Q: The target is a DUF1330 domain-containing protein from Halobacteria, and the binder is a nanobody, numbered sequentially along its chain.

Target: MTNEPNPDSIVRRKLLKAGAVIAGALGMLPSATASGRENETQTNETTQSEPAQSQKGYVIAVDGITDRDRFMNEYFPVAAETTVAHDGEALVISFDPTVLDGEWGHDLTVALEFPSVRAAKEWYADDALQEVREIRHETTAYSNLIVTSQYSPEDRA

Starting nanobody: QVQLVESGGGLVQAGGSLRLSCAASRSDVFLITMGWYRQAPGKQRELVADIRMMGSTNYADSVKGRFTIARDNAKNTAYLQMNSLKPEDTAVYYCNAVGLFRRNSELWGQGTQVTVSS

Structure prediction before any mutation:
């Protein structure tokens, strides 16, 4: 079925726990009652089970790096560690892609896969990653990240 | 293919020291975490120590103050300095690493015997 989980991987458990800390904020329940905008869309989702595969979320990023040493030593490790903490996977990390047509002048091209667009957004909002966001901006002339969903026309998602 | 190449084990008297090394076979991969687990006969494998790319470390309580883990990111190599060794440290020590380049990319070394005699 899925990637077989490794029950002995303490690193994975620690990373999942960091993700659970984000979810732990929900334990505050200020309450469903006050928020008015209750779950209008909610009641029907219980059986709207995910299709056999979740729609993945993809982060695509390109960077024009001006200070490679600080970028790679102070920013990149945090970005990499938080990606794993949010169940993401790096599919592409390229400093020298082959240009097949047109121009591609970026110093770094990245593609990450997350279990969903929501997971990718939670990754970007991770406190540790946001703490180094300024470093990312200080070490690049531009740093563009987007998230988009897996192409899955059968799911209509 | 990325392999973890281990070295540094052996037989040592109680109170002695050993230094384990674990090197990834390629330097162009990104390893989020490197570390060691150990397993004595009849026991479950347990974490000894690990270290992240930024240098943050984690140690089992039983080795704190005696073992020190370090890594060289340029060489994708980790080192475990084991001081004040005790007979209860006798085990097979397995290098472990978690890579960034694919989902749940966990790598394991073949294991290195450490034997501490009284």
């Amino acid at each position: 079925m899925t990637n077989e989980p490794n029950p002995d991987s303490i690193v994975r458990r620690k990373l999942l726990k960091a993700g659970a800390v984000i979810a732990g904020a929900l334990g505050m329940l200020p309450s469903a009652t006050a928020s008015g905008r209750e779950n209008e869309t909610q009641t029907n989702e219980t059986t709207q089970s995910e299709p056999a595969q979740s729609q993945k979320g993809y982060v695509i990023a390109v960077d024009g790096i001006t200070d490679r040493d600080r970028f790679m030593n102070e920013y990149f490790p945090v970005a990499a560690e938080t990606t794993v903490a949010h169940d993401g996977e790096a599919l592409v990390i390229s400093f020298d892609p082959t240009v097949l047509d047109g121009e591609w002048g970026h110093d770094l091209t990245v593609a990450l896969e997350f279990p969903s667009v929501r997971a990718a957004k939670e990754w970007y909002a991770d406190d540790a990653l946001q703490e180094v966001r300024e470093i990312r901006h200080e070490t690049t002339a531009y740093s563009n990240l987007i998230v988009t969903s897996q192409y899955s026309p059968e799911d209509r998602a | 293919q990325v392999q973890l190449v281990e070295s540094g084990g052996g037989l040592v008297q109680a109170g002695g020291s050993l230094r384990l090394s674990c090197a990834a076979s390629r330097s162009d991969v990104f390893l989020i975490t490197m570390g060691w687990y150990r397993q004595a006969p009849g026991k479950q494998r347990e974490l000894v120590a690990d270290i992240r790319m930024m240098g943050s470390t984690n140690y089992a309580d039983s080795v704190k103050g005696r073992f020190t883990i370090a890594r060289d990111n340029a060489k994708n190599t980790a080192y475990l300095q084991m001081n004040s060794l005790k007979p209860e440290d006798t085990a097979v020590y397995y290098c472990n690493a978690v890579g960034l380049f694919r989902r749940n990319s966990e790598l394991w070394g073949q294991g290195t015997q450490v034997t501490v005699s009284s």

How does the starting design sit?

A: These structures and outcomes come from computational prediction, and real binding may differ. In CDR1, binder F30 lies against target F76 and I93, and I32 against target A80 and E81. In CDR2, R52 touches target E81, M53 meets P77 and makes a backbone hydrogen bond to E81, and M54 covers P77 and V78. In CDR3, L100 rests on target A80, T83 and A90, while R103 makes a backbone hydrogen bond to E89. Most of these partners lie along one helix and on strands. Each design is compared with the reference, the best one so far.

Q: What does R52L do in CDR2?

A: It outperforms the starting design in silico and becomes the reference. Arginine touched target E81; leucine keeps that contact and adds target I22 as the binder shifts. Losing a positive charge beside glutamate might seem costly, but the arginine made no salt bridge, so a nonpolar side chain may serve better.

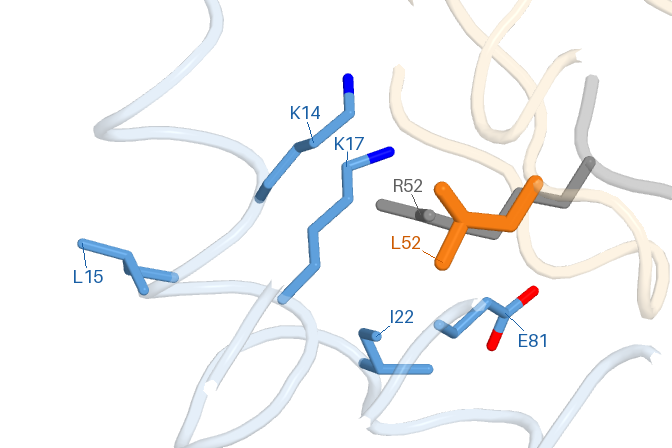
R52L near target I22 and E81, with the old side chain gray, the new one orange and target residues blue. Here and below, any dashes link polar atoms that lie close in one sampled model; the description keeps to bonds found in a majority of the models.

Q: What about D50T/R103P, in CDR2 and CDR3?

A: The pair underperforms badly in silico, and no reliable binding pose emerges. In the reference, binder D50 has no steady partner and R103 only grazes target E89. Proline restricts a loop's backbone and threonine removes a charge, but either could be responsible. Neither is kept.

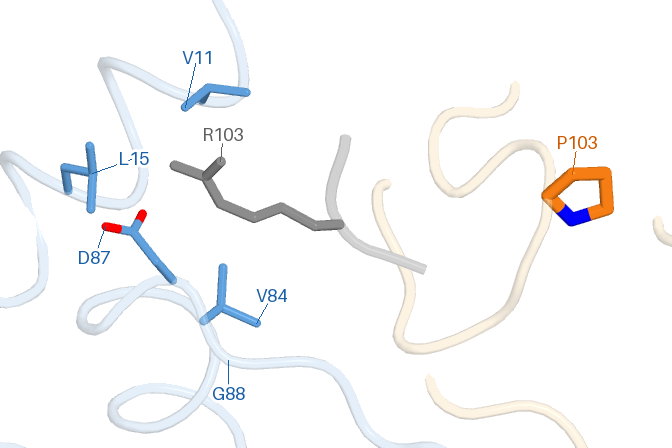
R103P laid onto the earlier pose, near target V84, D87 and G88.

Q: And E106D, in CDR3?

A: Predicted binding is essentially unchanged, so the reference stays. Glutamate had no steady contact, and the shorter aspartate only brushes target G19. The binder moves, bringing its F30 to target M72 and its M54 to E81, with no net benefit.

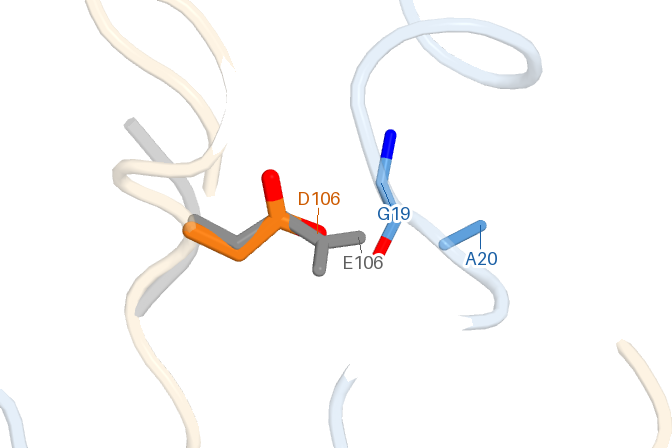
E106D near target G19 and A20, with the old binder laid onto the new pose.

Q: How does F30Y/R103G, in CDR1 and CDR3, fare?

A: It is predicted to stabilize the complex, and both substitutions carry forward. Tyrosine keeps phenylalanine's contacts with target F76 and I93. Glycine makes a backbone hydrogen bond to target E89, which arginine had been only grazing. In the adjusted pose, binder M54 also reaches target E81, and V98 reaches L15. Glycine's flexibility may help the loop settle, though the gain cannot be assigned to either substitution.

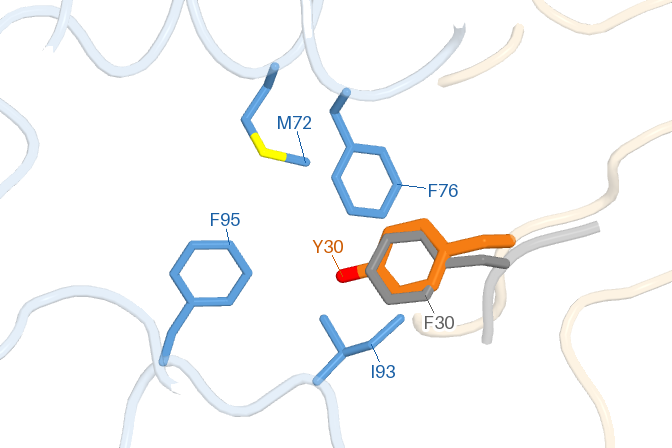
F30Y among target M72, F76, I93 and F95.

Q: What happens with Y30R at that CDR1 position?

A: It is predicted to diminish binding sharply and is dropped. Tyrosine lay against target F76 and I93, whereas with arginine the binder has no dependable placement. This greasy patch probably suits an aromatic ring much better than a flexible, charged side chain.

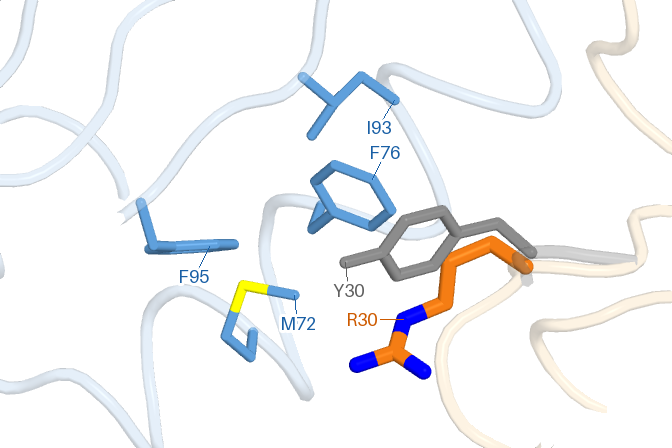
Y30R laid onto the earlier pose, beside target F76 and I93.

Q: What about M54Y, in CDR2?

A: This design falls far short of the reference in silico, so methionine stays. Binder M54 touched target P77, V78 and E81, with a backbone hydrogen bond to E81. Tyrosine instead meets target R68 in a different binding arrangement. A bulky, rigid ring may not fit so close to the helix.

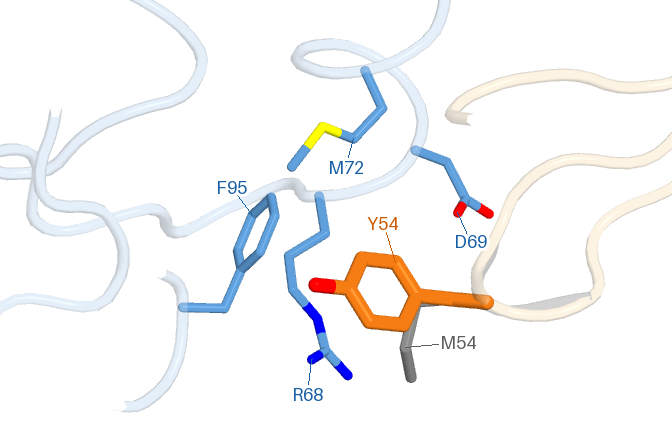
M54Y near target R68, D69 and M72, with the old binder laid onto the new pose.

Q: And its neighbor, M53Y?

A: The substitution is predicted to destabilize the complex severely and is not kept. Binder M53 lay against target F76 and P77 and made a backbone hydrogen bond to E81. Tyrosine yields no trustworthy pose. Methionine's slim, bendable chain probably follows the helix surface in a way a ring cannot.

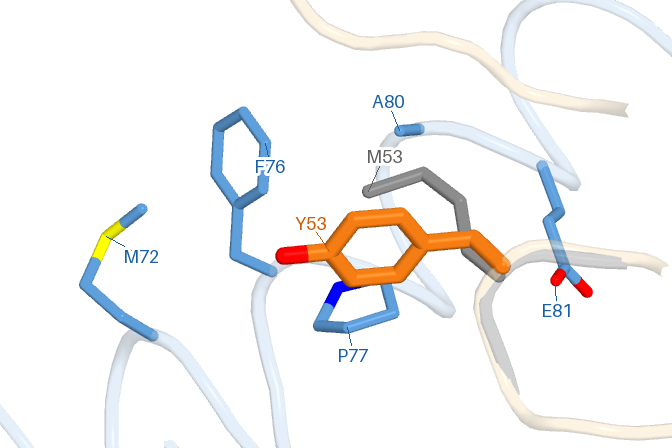
M53Y laid onto the earlier pose, beside target F76, P77 and E81.

Q: What does Y30F/M53I do across CDR1 and CDR2?

A: It underperforms by a wide margin in silico, leaving the reference in place. Binder Y30 and M53 shared target F76 and reached I93 and P77 respectively; the variant cannot be placed with confidence. Phenylalanine held position 30 in earlier designs, so suspicion falls on isoleucine, which branches close to the backbone. Its effect is not isolated, however.

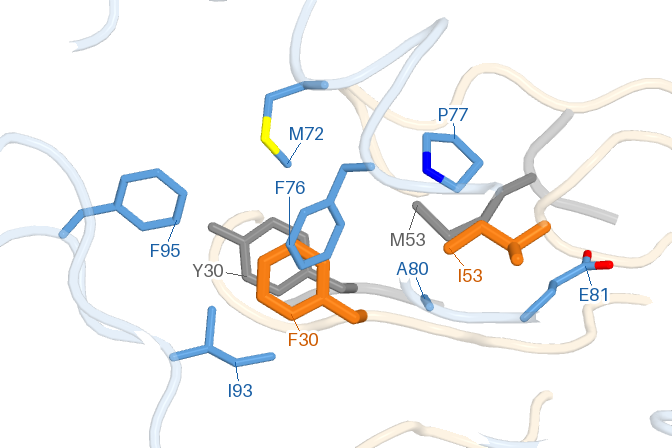
Y30F/M53I near target F76, P77, E81 and I93.

Q: How about D50Y, in CDR2?

A: It is predicted to diminish binding, and aspartate is retained. In the current reference, binder D50 forms a salt bridge with target R12. Tyrosine instead touches and hydrogen-bonds to target D8. As the binder moves, its L52 loses R12 and its S56 loses D8. The new hydrogen bond apparently cannot replace the charge pair and these neighboring contacts.

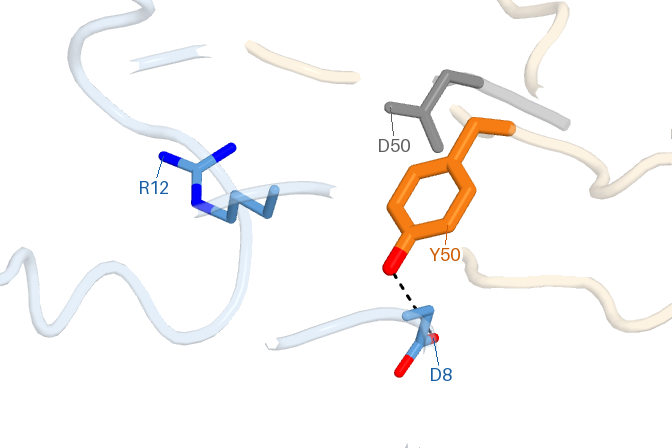
D50Y with target D8 and R12.

Q: What follows from L52E, also in CDR2?

A: A less stable complex is predicted, so leucine stays. In the reference it touches target D8, V11, R12 and E81. Glutamate puts a negative charge close to E81, and repulsion is a likely cost. Binder S56 also loses its hydrogen bonds to target D8 and R12. New contacts from binder L100 to target T83 and from R102 to E89 do not make up the difference.

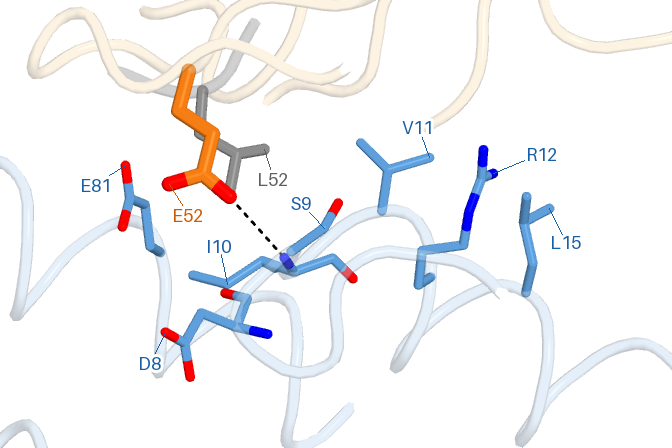
L52E near target D8, V11, R12 and E81.

Q: What about I32W, in CDR1?

A: It underperforms in silico and is set aside. Isoleucine sat against target A80 and V84, while tryptophan touches E81. Binder F101 gains target A80, V84 and A90, but D50 loses its salt bridge, L52 loses R12, and M53 loses its backbone hydrogen bond to E81. The large ring seems to displace CDR2.

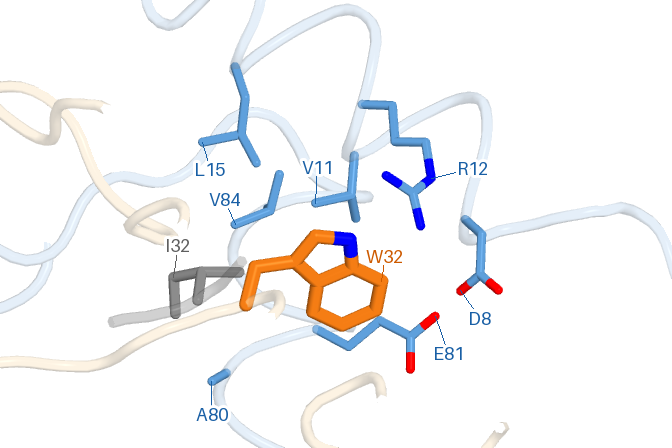
I32W near target R12, A80, E81 and V84.

Q: And I32V at the same position?

A: This one is predicted to boost binding and becomes the reference. Valine keeps target A80 and V84 and adds E81. Binder L100 gains target T83, although M53 loses F76 and S56 loses D8. Taken with the tryptophan result, this suggests that a small nonpolar side chain lets the loop sit more comfortably against the helix.

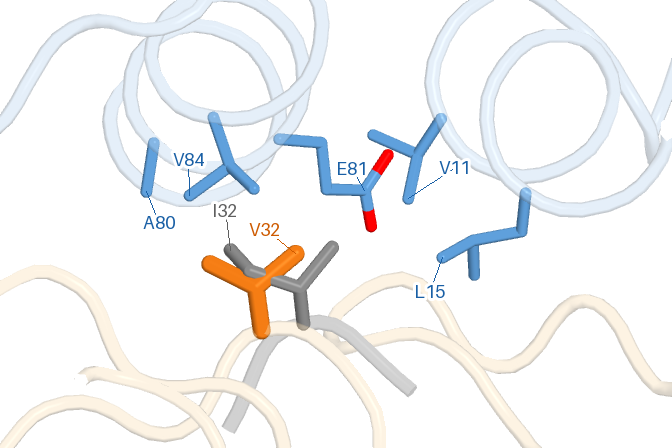
I32V beside target A80, E81 and V84.

Q: What does V98I do in CDR3?

A: It performs about level with the reference in silico and is not adopted. Both valine and isoleucine just skim target V84, so the extra carbon seems to have little to grip. Binder M53 regains target F76 in a shifted pose, without a clear advantage.

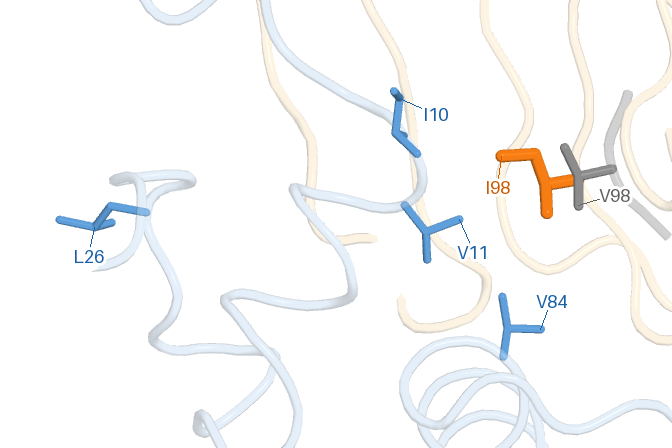
V98I near target V11 and V84.

Q: What about L52R, which restores the starting residue in CDR2?

A: The reversal is predicted to destabilize the complex, and leucine remains. Leucine touches target R12 and E81. Arginine keeps E81 and hydrogen-bonds to the backbone of D8, but loses R12. With both charges faring worse than leucine, an uncharged side chain appears to suit this spot between oppositely charged target residues.

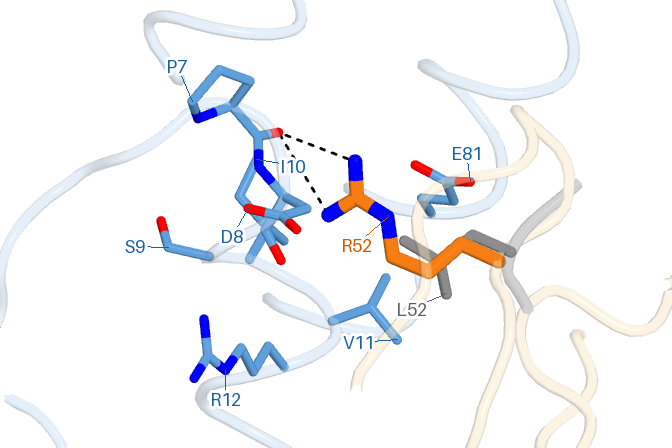
L52R near target D8, R12 and E81.

Q: How does Y30K/L52A, in CDR1 and CDR2, turn out?

A: Predicted binding is greatly diminished, and neither substitution is kept. Binder Y30 covered target F76 and I93, and L52 met R12 and E81; the variant finds no convincing pose. Lysine may repeat arginine's mismatch with the hydrophobic patch, and alanine may be too short to reach leucine's partners. Their effects cannot be separated.

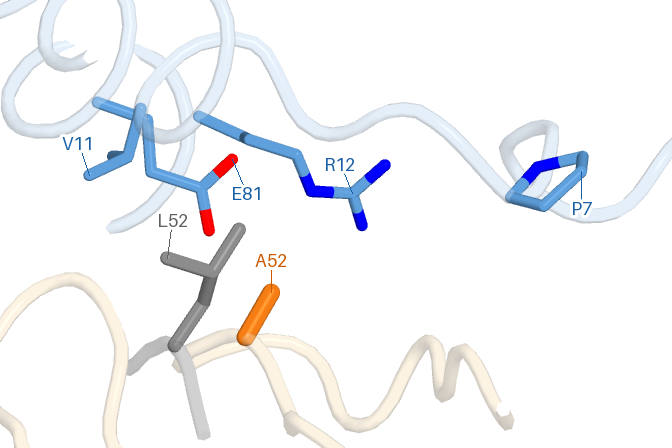
L52A near target V11, R12 and E81.

Q: And M54S, in CDR2?

A: It outperforms the reference in silico and is kept. Serine gives up methionine's nonpolar contacts with target P77 and V78, but preserves the backbone hydrogen bond to E81 and adds another hydrogen bond to it. Binder M53 gains target F76 and A80 as the pose adjusts. Tyrosine also offered a hydroxyl here, so serine's small size probably matters as well as its polarity.

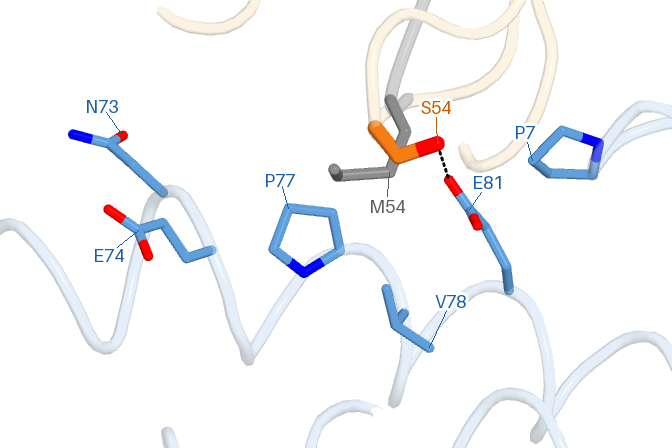
M54S beside target P77, V78 and E81.

Q: Which design is best overall?

A: The one carrying F30Y/I32V/R52L/M54S/R103G, which far outperforms the starting design in silico and has a confidently predicted interface.

Its sequence: QVQLVESGGGLVQAGGSLRLSCAASRSDVYLVTMGWYRQAPGKQRELVADILMSGSTNYADSVKGRFTIARDNAKNTAYLQMNSLKPEDTAVYYCNAVGLFRGNSELWGQGTQVTVSS

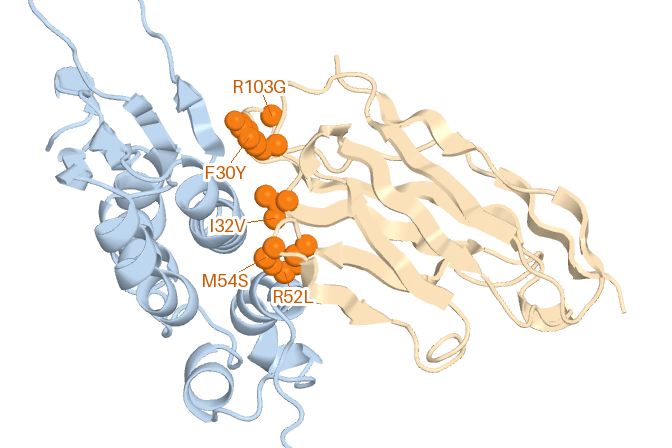
The final complex, with the target pale blue, the binder pale orange and side chains that differ from the start as orange spheres.

Q: What does this target want from a binder?

A: The predictions favor close coverage of the target helix from F76 to V84 and of nearby strands. That means an aromatic ring at binder position 30 against target F76 and I93, a small nonpolar valine at 32 against A80, E81 and V84, and flexible methionine at 53 along F76, P77 and A80. Target E81 is a hub, taking hydrogen bonds from the backbone of binder M53 and from the small, polar S54, and touching the uncharged L52.

Binder D50 supplies a salt bridge to target R12. In CDR3, L100 covers target A80, T83 and A90, while R102 touches L91 and forms a salt bridge with E113, though neither binder position was varied. Glycine at 103 is favored only as part of a pair, and conservative substitutions at 98 and 106 make little difference.

The predictions argue against positive charge at binder position 30, either charge at 52, trading the aspartate at 50 for tyrosine, and bulky rings at 32, 53 or 54.